Designing a minibinder against a Paenibacillus MscS domain protein

A proline ends a run of isoleucine and valine along one strand of the target, with acidic side chains and a serine-bearing loop nearby. This site belongs to a mechanosensitive ion channel MscS domain-containing protein from Paenibacillus.

The target sequence, possibly a single domain of the protein: MCFFFHSRLWARIKQLEVHQALLTERVDMLNARIEQLEAEVRSGIVVNPQLQQFLESKIGQYISISTSSVTVLGTVLAVGTDAVEIRETSGDIVIIPFSQISVVQ

The starting minibinder, 82 residues long: SEYEVTQADPSGEDELVIRYSVENGRIISAEVYRNGRLLPFELSRVSDNVLELRFPNGDILRIEYDPDTDSVIFRLKRAPLR

A model of the two together, with the target as the first chain:
């Protein structure tokens, strides 16, 4: 009768392997969703509408925009879906994603 | 990691999409689409954190990445007109 007990053990092992594979698939899917949500936060898709509206009111005006790494001084040329466009006095156009902006003056 | 910045004007007549990839704290690739069309460019690496994309008209798009904050800005240097 030990042979029949081992057969049921193998069936249970296989069942556990299937459940483990399904759980691994769910973990992979959740990780992919987390990476997508992190990208949306970084890109500013989860938008601060007060920032976007404020910058729109500043089109044509000289302002200062600071990120964690740089301060950009210039005239607001345009406010798009994800970023603001600043013309520096050099003539260069700086495109700053909303998600990067820490201070606007 | 793969990233995308979309800049469209409010009229919807002009759209710029910049896609870039970062590995080990450095930008490894970039693609630029204008109104859905992939733009050709010559890529040059200025540093681990700075890529320049030179377009046929002489414009240069400089991608400036900060690995400490995982942040990016873009600088467009227009070619001079004559």
């Amino acid at each position: 009768m030990c042979f029949f007990f081992h057969s049921r053990l193998w069936a249970r092992i296989k069942q556990l392997e299937v459940h483990q594979a399904l759980l691994t698939e769910r973990v992979d899917m959740l990780n992919a969703r987390i990476e997508q949500l992190e990208a949306e936060v970084r890109s500013g898709i989860v938008v601060n509408p007060q920032l976007q509206q404020f910058l729109e009111s500043k089109i044509g005006q000289y302002i200062s925009i600071s990120t964690s790494s740089v301060t950009v001084l210039g005239t607001v040329l345009a406010v798009g879906t994800d970023a603001v466009e600043i013309r520096e006095t050099s003539g260069d156009i700086v495109i700053i994603p909303f998600s990067q902006i820490s201070v606007v003056q | 990691s793969e990233y995308e910045v979309t800049q469209a004007d409010p009229s919807g007549e002009d759209e710029l999409v910049i896609r870039y990839s970062v590995e080990n704290g450095r930008i490894i690739s970039a693609e630029v689409y204008r109104n859905g069309r992939l733009l050709p460019f010559e890529l040059s690496r200025v540093s681990d954190n700075v890529l320049e994309l030179r377009f046929p008209n002489g414009d240069i798009l400089r991608i400036e990445y900060d690995p400490d904050t995982d942040s990016v800005i873009f600088r467009l240097k227009r070619a001079p007109l004559r």

None of these binders has been made or assayed, so every structure and outcome is a prediction.

The binder's last strand pairs with the target's backbone at Ile93 and Ile95, while its first strand meets the target loop around Thr81. Each mutant is built from and compared with the reference, the best design so far.

Binder Lys77, on the last strand, forms a salt bridge with target Asp92. Could Lys77 to Arg weaken the interaction?

Prediction: Unlikely; it should strengthen it, and this mutant becomes the reference. Arginine keeps the bridge, and its broad guanidinium group may engage the carboxylate better.

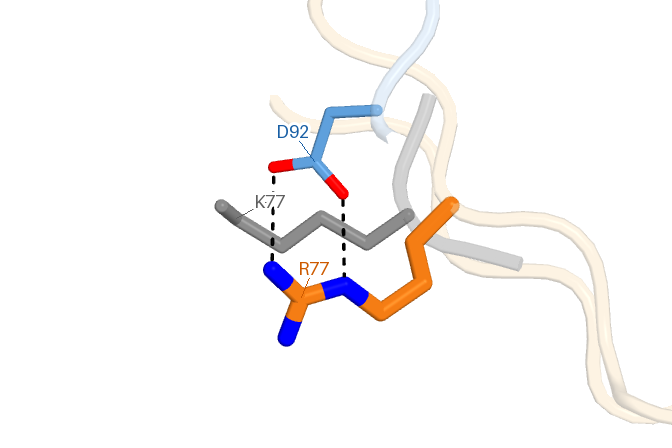
Lys77 to Arg near target Asp92, with the old side chain gray, the new one orange and the target blue. Only one of the repeated predictions is pictured each time, with dashes for its possible hydrogen bonds; the description keeps to bonds found in a majority of the models.

Binder Phe74 shares a backbone hydrogen bond with target Ile95 and rests against Ile95 and Pro97. What is the call on Phe74 to Val: keep, cut, or indifferent?

Prediction: Cut; modelled binding worsens sharply. Valine retains the Ile95 contacts but loses Pro97, and other contacts rearrange. It is probably too short to cover this hydrophobic patch.

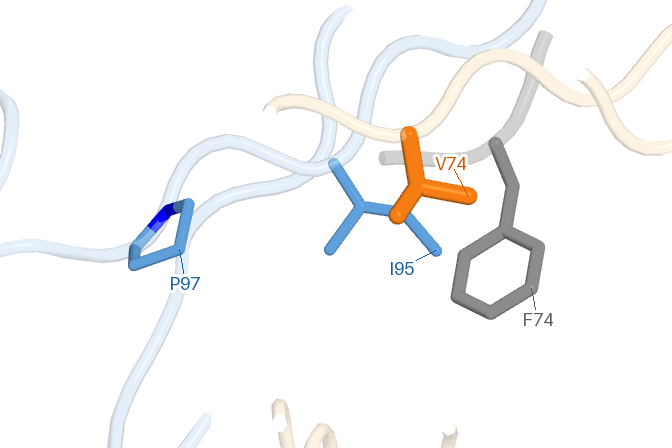
Phe74 to Val beside target Ile95 and Pro97.

Binder Leu76 pairs its backbone with target Ile93. What affinity change is expected from Leu76 to Arg?

Prediction: A large decrease. Arginine keeps the pairing, touches Ile93 and bridges to target Glu85, but binder Arg77 loses its bridge to Asp92. The new charge may be poorly accommodated beside a hydrophobic strand.

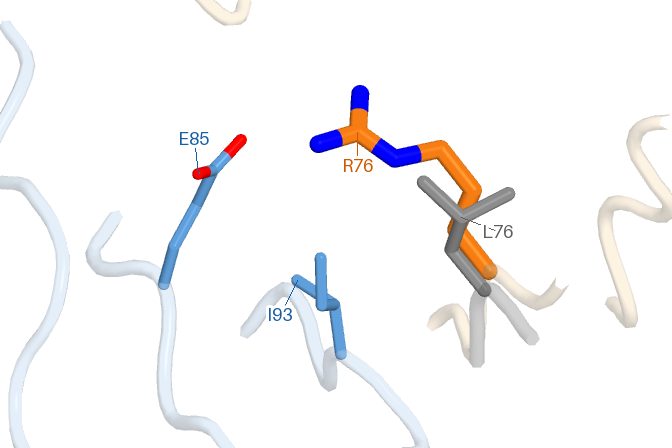
Leu76 to Arg with target Glu85 and Ile93.

Binder Ile73 nestles against target Val70, Val94 and Ile96. Could Ile73 to Tyr weaken the interaction?

Prediction: Yes, it likely weakens it greatly. The mutant cannot be placed reliably on the target. A bulky ring with a polar tip plausibly fits badly among these aliphatic side chains.

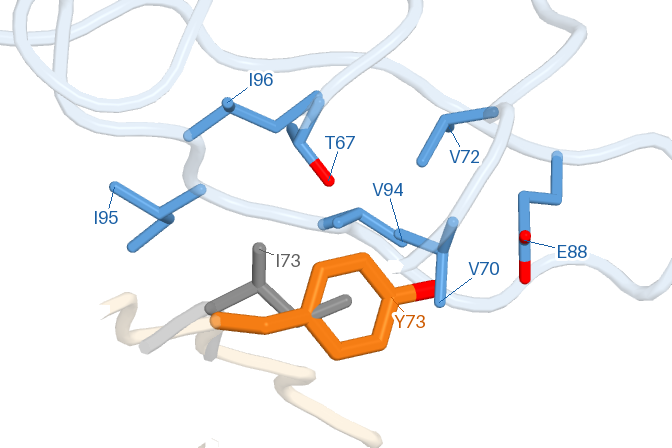
Ile73 to Tyr amid target residues including Val70, Val94 and Ile96.

Binder Ser71, early in the last strand, only grazes target Ser68, Ser69 and Gln100. Keep, cut, or indifferent on Ser71 to Gly?

Prediction: Keep; computed binding improves, and Gly71 joins Arg77 in the reference. Glycine just brushes Gln100. Binder Asp66 leaves target Ser69 and hydrogen-bonds to Ser68 in place of binder Thr69. Removing the side chain may let this corner settle more comfortably.

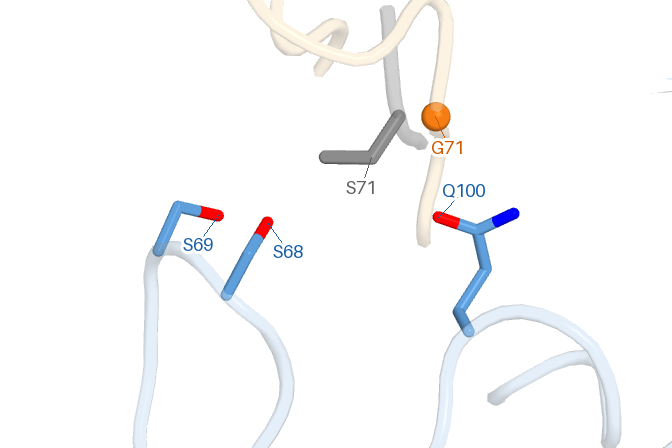
Ser71 to Gly near target Ser68, Ser69 and Gln100.

Binder Arg75 makes a salt bridge with target Glu88 and lies against Val94. How is affinity expected to change with Arg75 to Ala?

Prediction: A steep decrease, with no dependable bound arrangement. A methyl group cannot pair with the glutamate and presumably covers little of the valine.

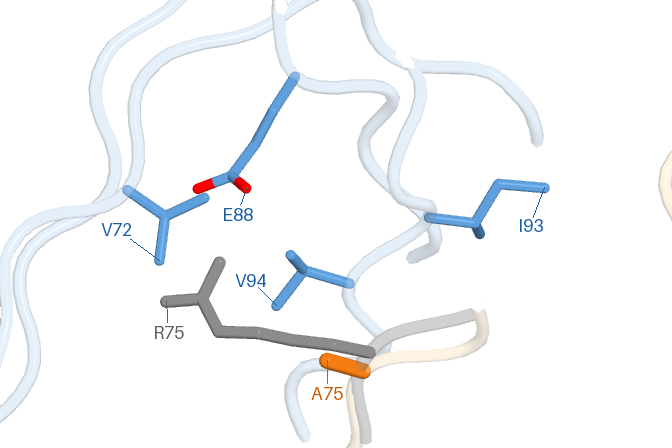
Arg75 to Ala with target Val72, Glu88, Ile93 and Val94.

The reference thus retains Arg75 against target Glu88 and Val94. Could Arg75 to Lys weaken the interaction?

Prediction: Yes, probably by a lot. Lysine still touches Val94, but the salt bridge disappears and contacts shift elsewhere. Positive charge alone seems insufficient without arginine's reach and hydrogen-bonding geometry.

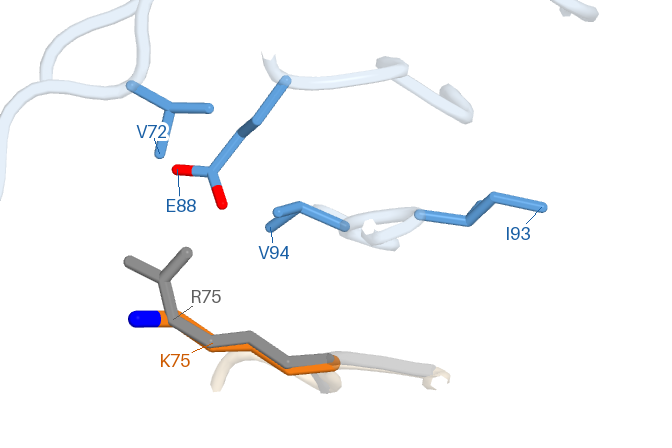
Arg75 to Lys with target Val72, Glu88, Ile93 and Val94.

Binder Ala8, on the first strand, hydrogen-bonds through its backbone to target Thr81. What is the call on Ala8 to His?

Prediction: Cut; binding is expected to worsen. Histidine leans on Thr81 without those bonds, and binder Gln7 loses its hydrogen bond to the target's Asp82 backbone. The ring may hold the chains apart.

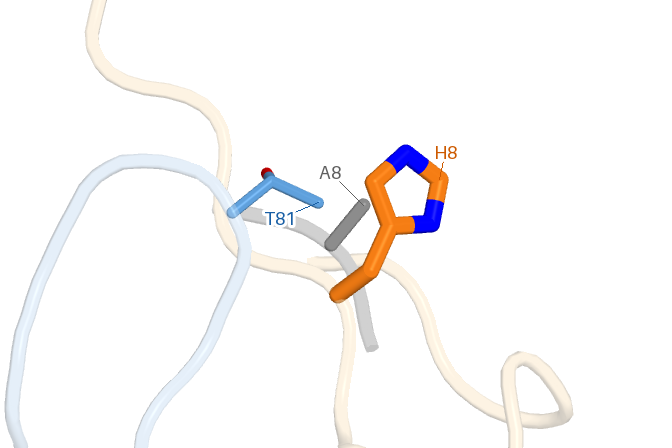
Ala8 to His beside target Thr81.

Binder Arg75 meets both a charged target residue, Glu88, and a nonpolar one, Val94. What is the expected affinity change for Arg75 to Leu?

Prediction: A large decrease. No trustworthy placement emerges. Leucine could in principle suit the valine, so the missing partner for Glu88 is the likelier cause.

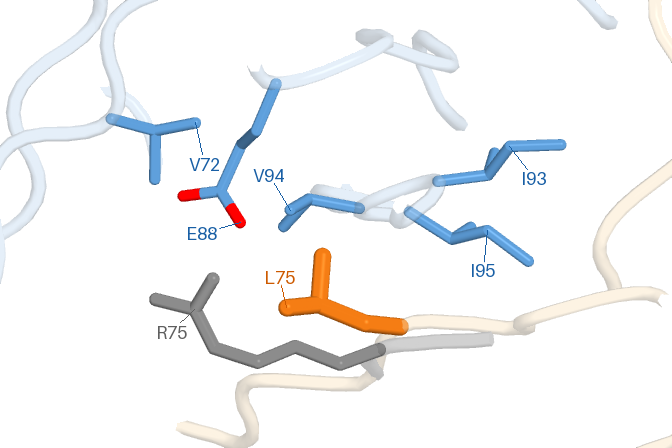
Arg75 to Leu, overlaid on the reference pose, near target residues including Glu88 and Val94.

With binder Arg75 still spanning target Glu88 and Val94, could Arg75 to Phe weaken the interaction?

Prediction: Yes, it should weaken it severely. Where the binder sits becomes uncertain. Phenylalanine is flat like guanidinium, but lacks the charge and hydrogen-bond donors that Glu88 appears to need.

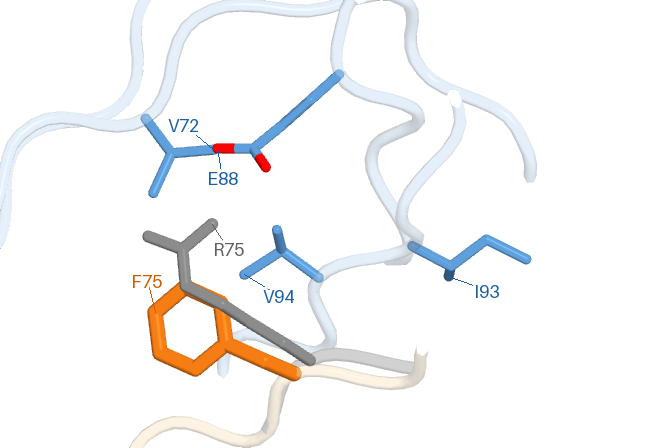
Arg75 to Phe with target Val72, Glu88, Ile93 and Val94.

Binder Pro10, in a loop, makes only glancing contact with target Val79. Keep, cut, or indifferent on Pro10 to Ser?

Prediction: Cut; modelled binding worsens. Serine finds no lasting partner, and binder Gln7 and Ala8 lose some contacts with the target's Gly80 to Asp82 loop. Proline's rigidity may help position the preceding strand.

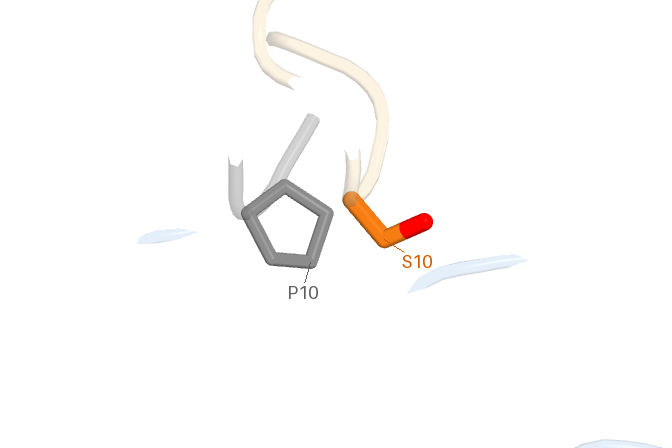
Pro10 to Ser, with the old binder overlaid on the new pose and no target residue near enough to draw.

Binder Gly71 lies just within reach of target Gln100. What should Gly71 to Gln do to affinity?

Prediction: A decrease. Glutamine rests on Gln100, and binder Val72 gains a backbone hydrogen bond to it, but binder Asp66 switches from target Ser68 to Ser69. The added bulk may disturb the fit despite the new contacts.

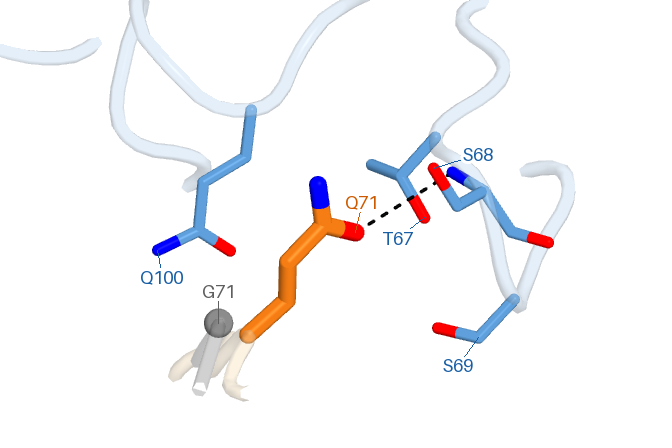
Gly71 to Gln near target Thr67, Ser68, Ser69 and Gln100.

Binder Leu76 holds target Ile93 through a backbone hydrogen bond. Could Leu76 to Ala weaken the interaction?

Prediction: Yes, a large loss is likely. The backbone bond survives, but binder Arg77 again loses its bridge to Asp92. Since both replacements share this effect, leucine may help seat this end of the strand.

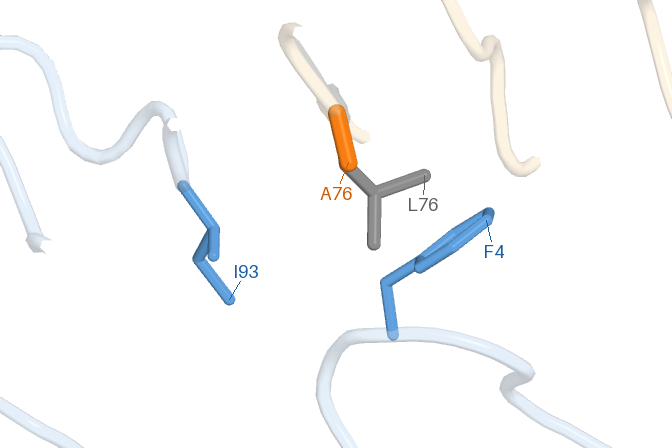
Leu76 to Ala near target Phe4 and Ile93, with the old binder overlaid on the new pose.

Binder Gly71 scarcely meets target Gln100. What is the call on Gly71 to Tyr?

Prediction: Cut; computed binding is far worse. Tyrosine presses against target Ser68 and Gln100, and binder Asp66 loses its hydrogen bond to Ser68. Together with serine and glutamine, this suggests a position with little room to spare.

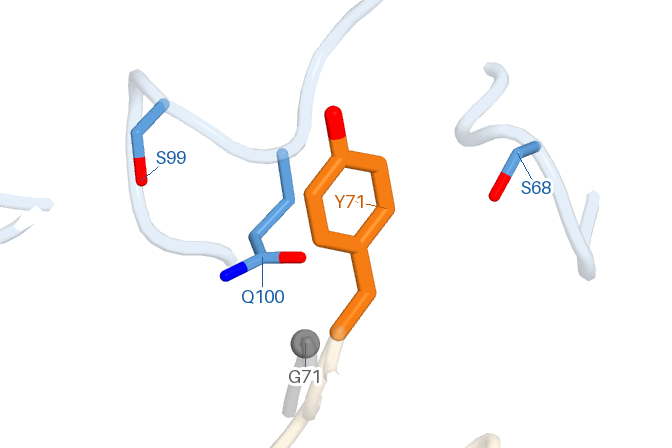
Gly71 to Tyr beside target Ser68, Ser99 and Gln100.

Binder Asp66, on the sixth strand, hydrogen-bonds to target Ser68. What affinity change is expected from Asp66 to Pro?

Prediction: A large decrease. Proline touches Ser69 instead, and contacts change as far away as the binder's first strand. With a constrained backbone and no amide hydrogen, proline probably distorts its own strand.

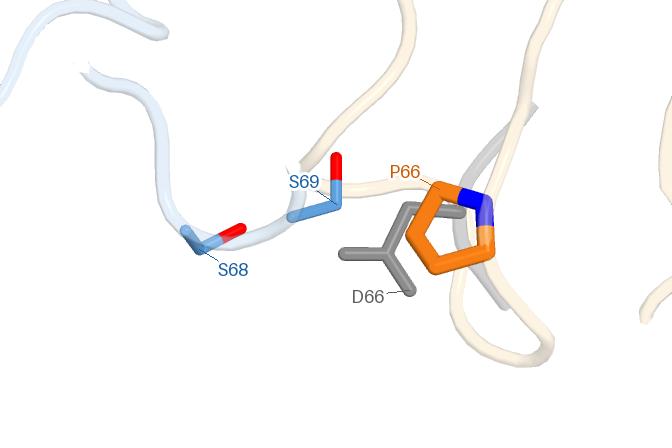
Asp66 to Pro near target Ser68 and Ser69.

The reference keeps Asp66 and its hydrogen bond to target Ser68. Could Asp66 to Trp weaken the interaction?

Prediction: Unlikely; it should strengthen it, and Trp66 enters the reference. Tryptophan trades the hydrogen bond for packing against target Ser69 and Val70. The binder shifts, its Val72 backbone bonding to target Gln100 and its Ile73 gaining contact with Val94. The broad indole plausibly extends the hydrophobic interface.

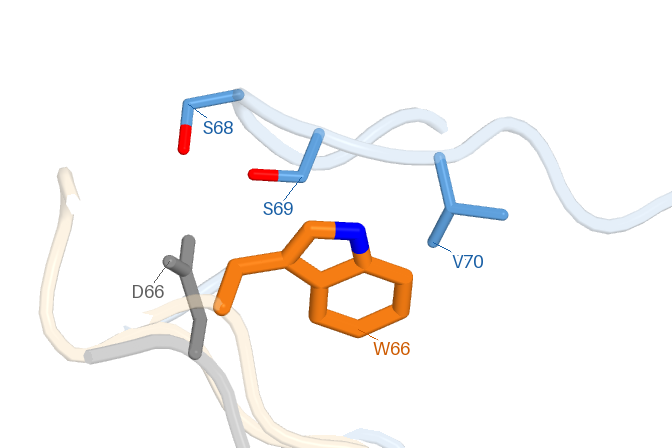
Asp66 to Trp with target Ser68, Ser69 and Val70.

Binder Ala8 still bonds through its backbone to target Thr81. Keep, cut, or indifferent on Ala8 to Gly?

Prediction: Cut; binding should worsen. Glycine loses those bonds and merely skims target Gly80 and Thr81, though binder Gln7 gains contact with Ile95. Extra flexibility may loosen a pairing that alanine supports without crowding.

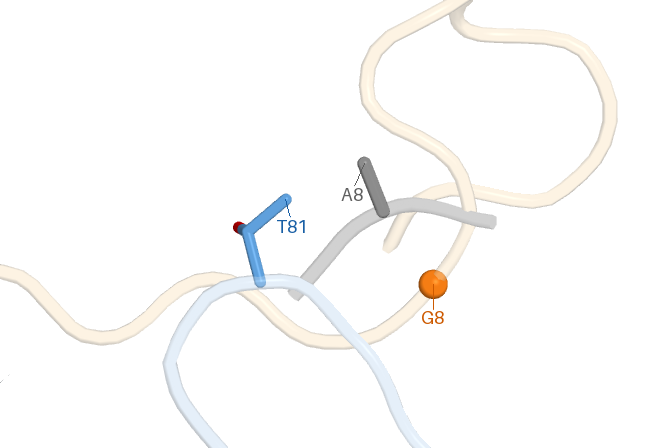
Ala8 to Gly beside target Thr81.

Binder Glu2, early in the first strand, has no persistent contact with the target. What is the expected affinity change for Glu2 to Tyr?

Prediction: None to speak of, and the reference keeps Glu2. Tyrosine finds no steady partner either, so the position seems to lie outside the interface.

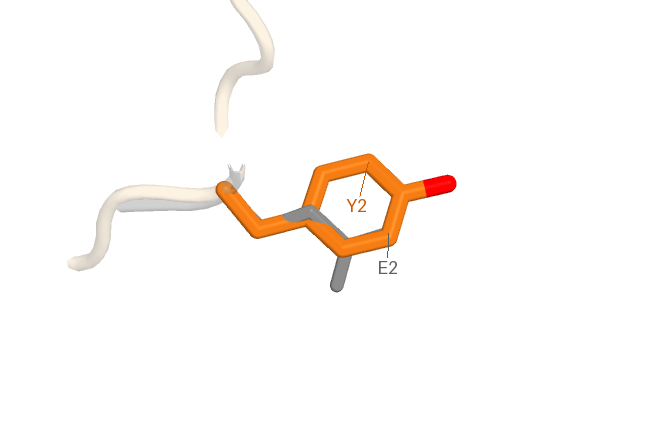
Glu2 to Tyr, with no target residue near enough to draw.

Binder Trp66 lies across target Ser69 and Val70. Could Trp66 to His weaken the interaction?

Prediction: Yes, it likely does. The smaller, more polar ring keeps Ser69 but loses Val70, supporting the idea that tryptophan helps by reaching the valine.

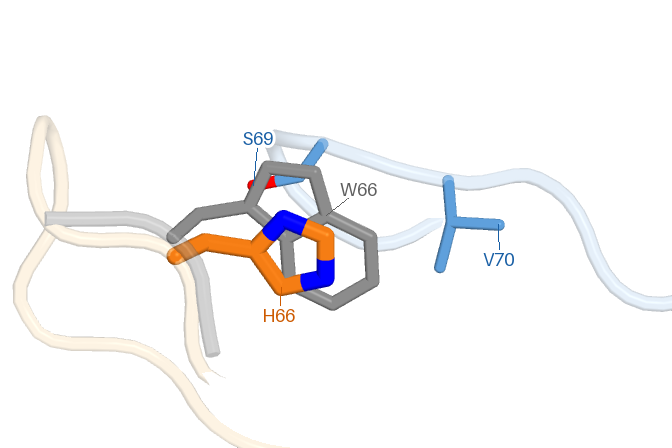
Trp66 to His beside target Ser69 and Val70.

The best design overall carries Asp66 to Trp, Ser71 to Gly and Lys77 to Arg. It is predicted to bind far better than the start, with a confidently modelled interface.

Its sequence: SEYEVTQADPSGEDELVIRYSVENGRIISAEVYRNGRLLPFELSRVSDNVLELRFPNGDILRIEYWPDTDGVIFRLRRAPLR

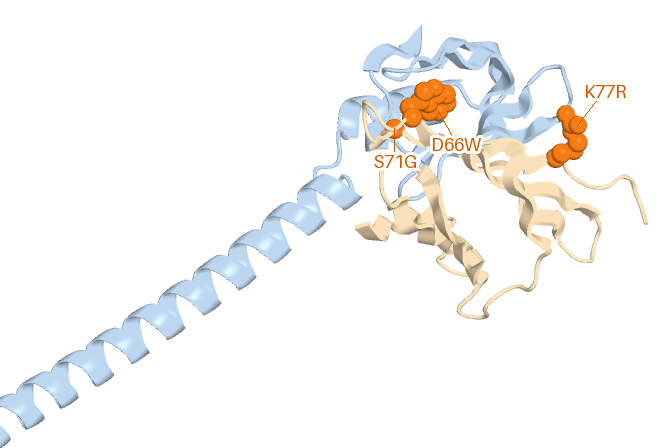
The whole final complex, with the target pale blue, the binder pale orange and the side chains that differ from the start as orange spheres.

Against this target, the predictions favor a binder strand that pairs with target Ile93 and Ile95 and matches the side chains around them. On the binder, that means aliphatic Ile73 for the target's Val70, Val94 and Ile96 patch, a large hydrophobic Phe74 over Ile95, and Leu76 in preference to a small or charged residue. Arginine is favored over lysine at binder positions 75 and 77, opposite target Glu88 and Asp92, and every replacement tried for Arg75 is predicted to be very costly.

At the flanks, the predictions favor binder Trp66, a ring large enough to reach target Val70, and no side chain at position 71. They also favor small Ala8 and rigid Pro10 beside binder Gln7, which hydrogen-bonds to target Ala83 and Glu85. They argue against added bulk at binder positions 8, 71 and 73, more flexibility at 8 and 10, and proline at 66, even where such a mutation brings a new contact.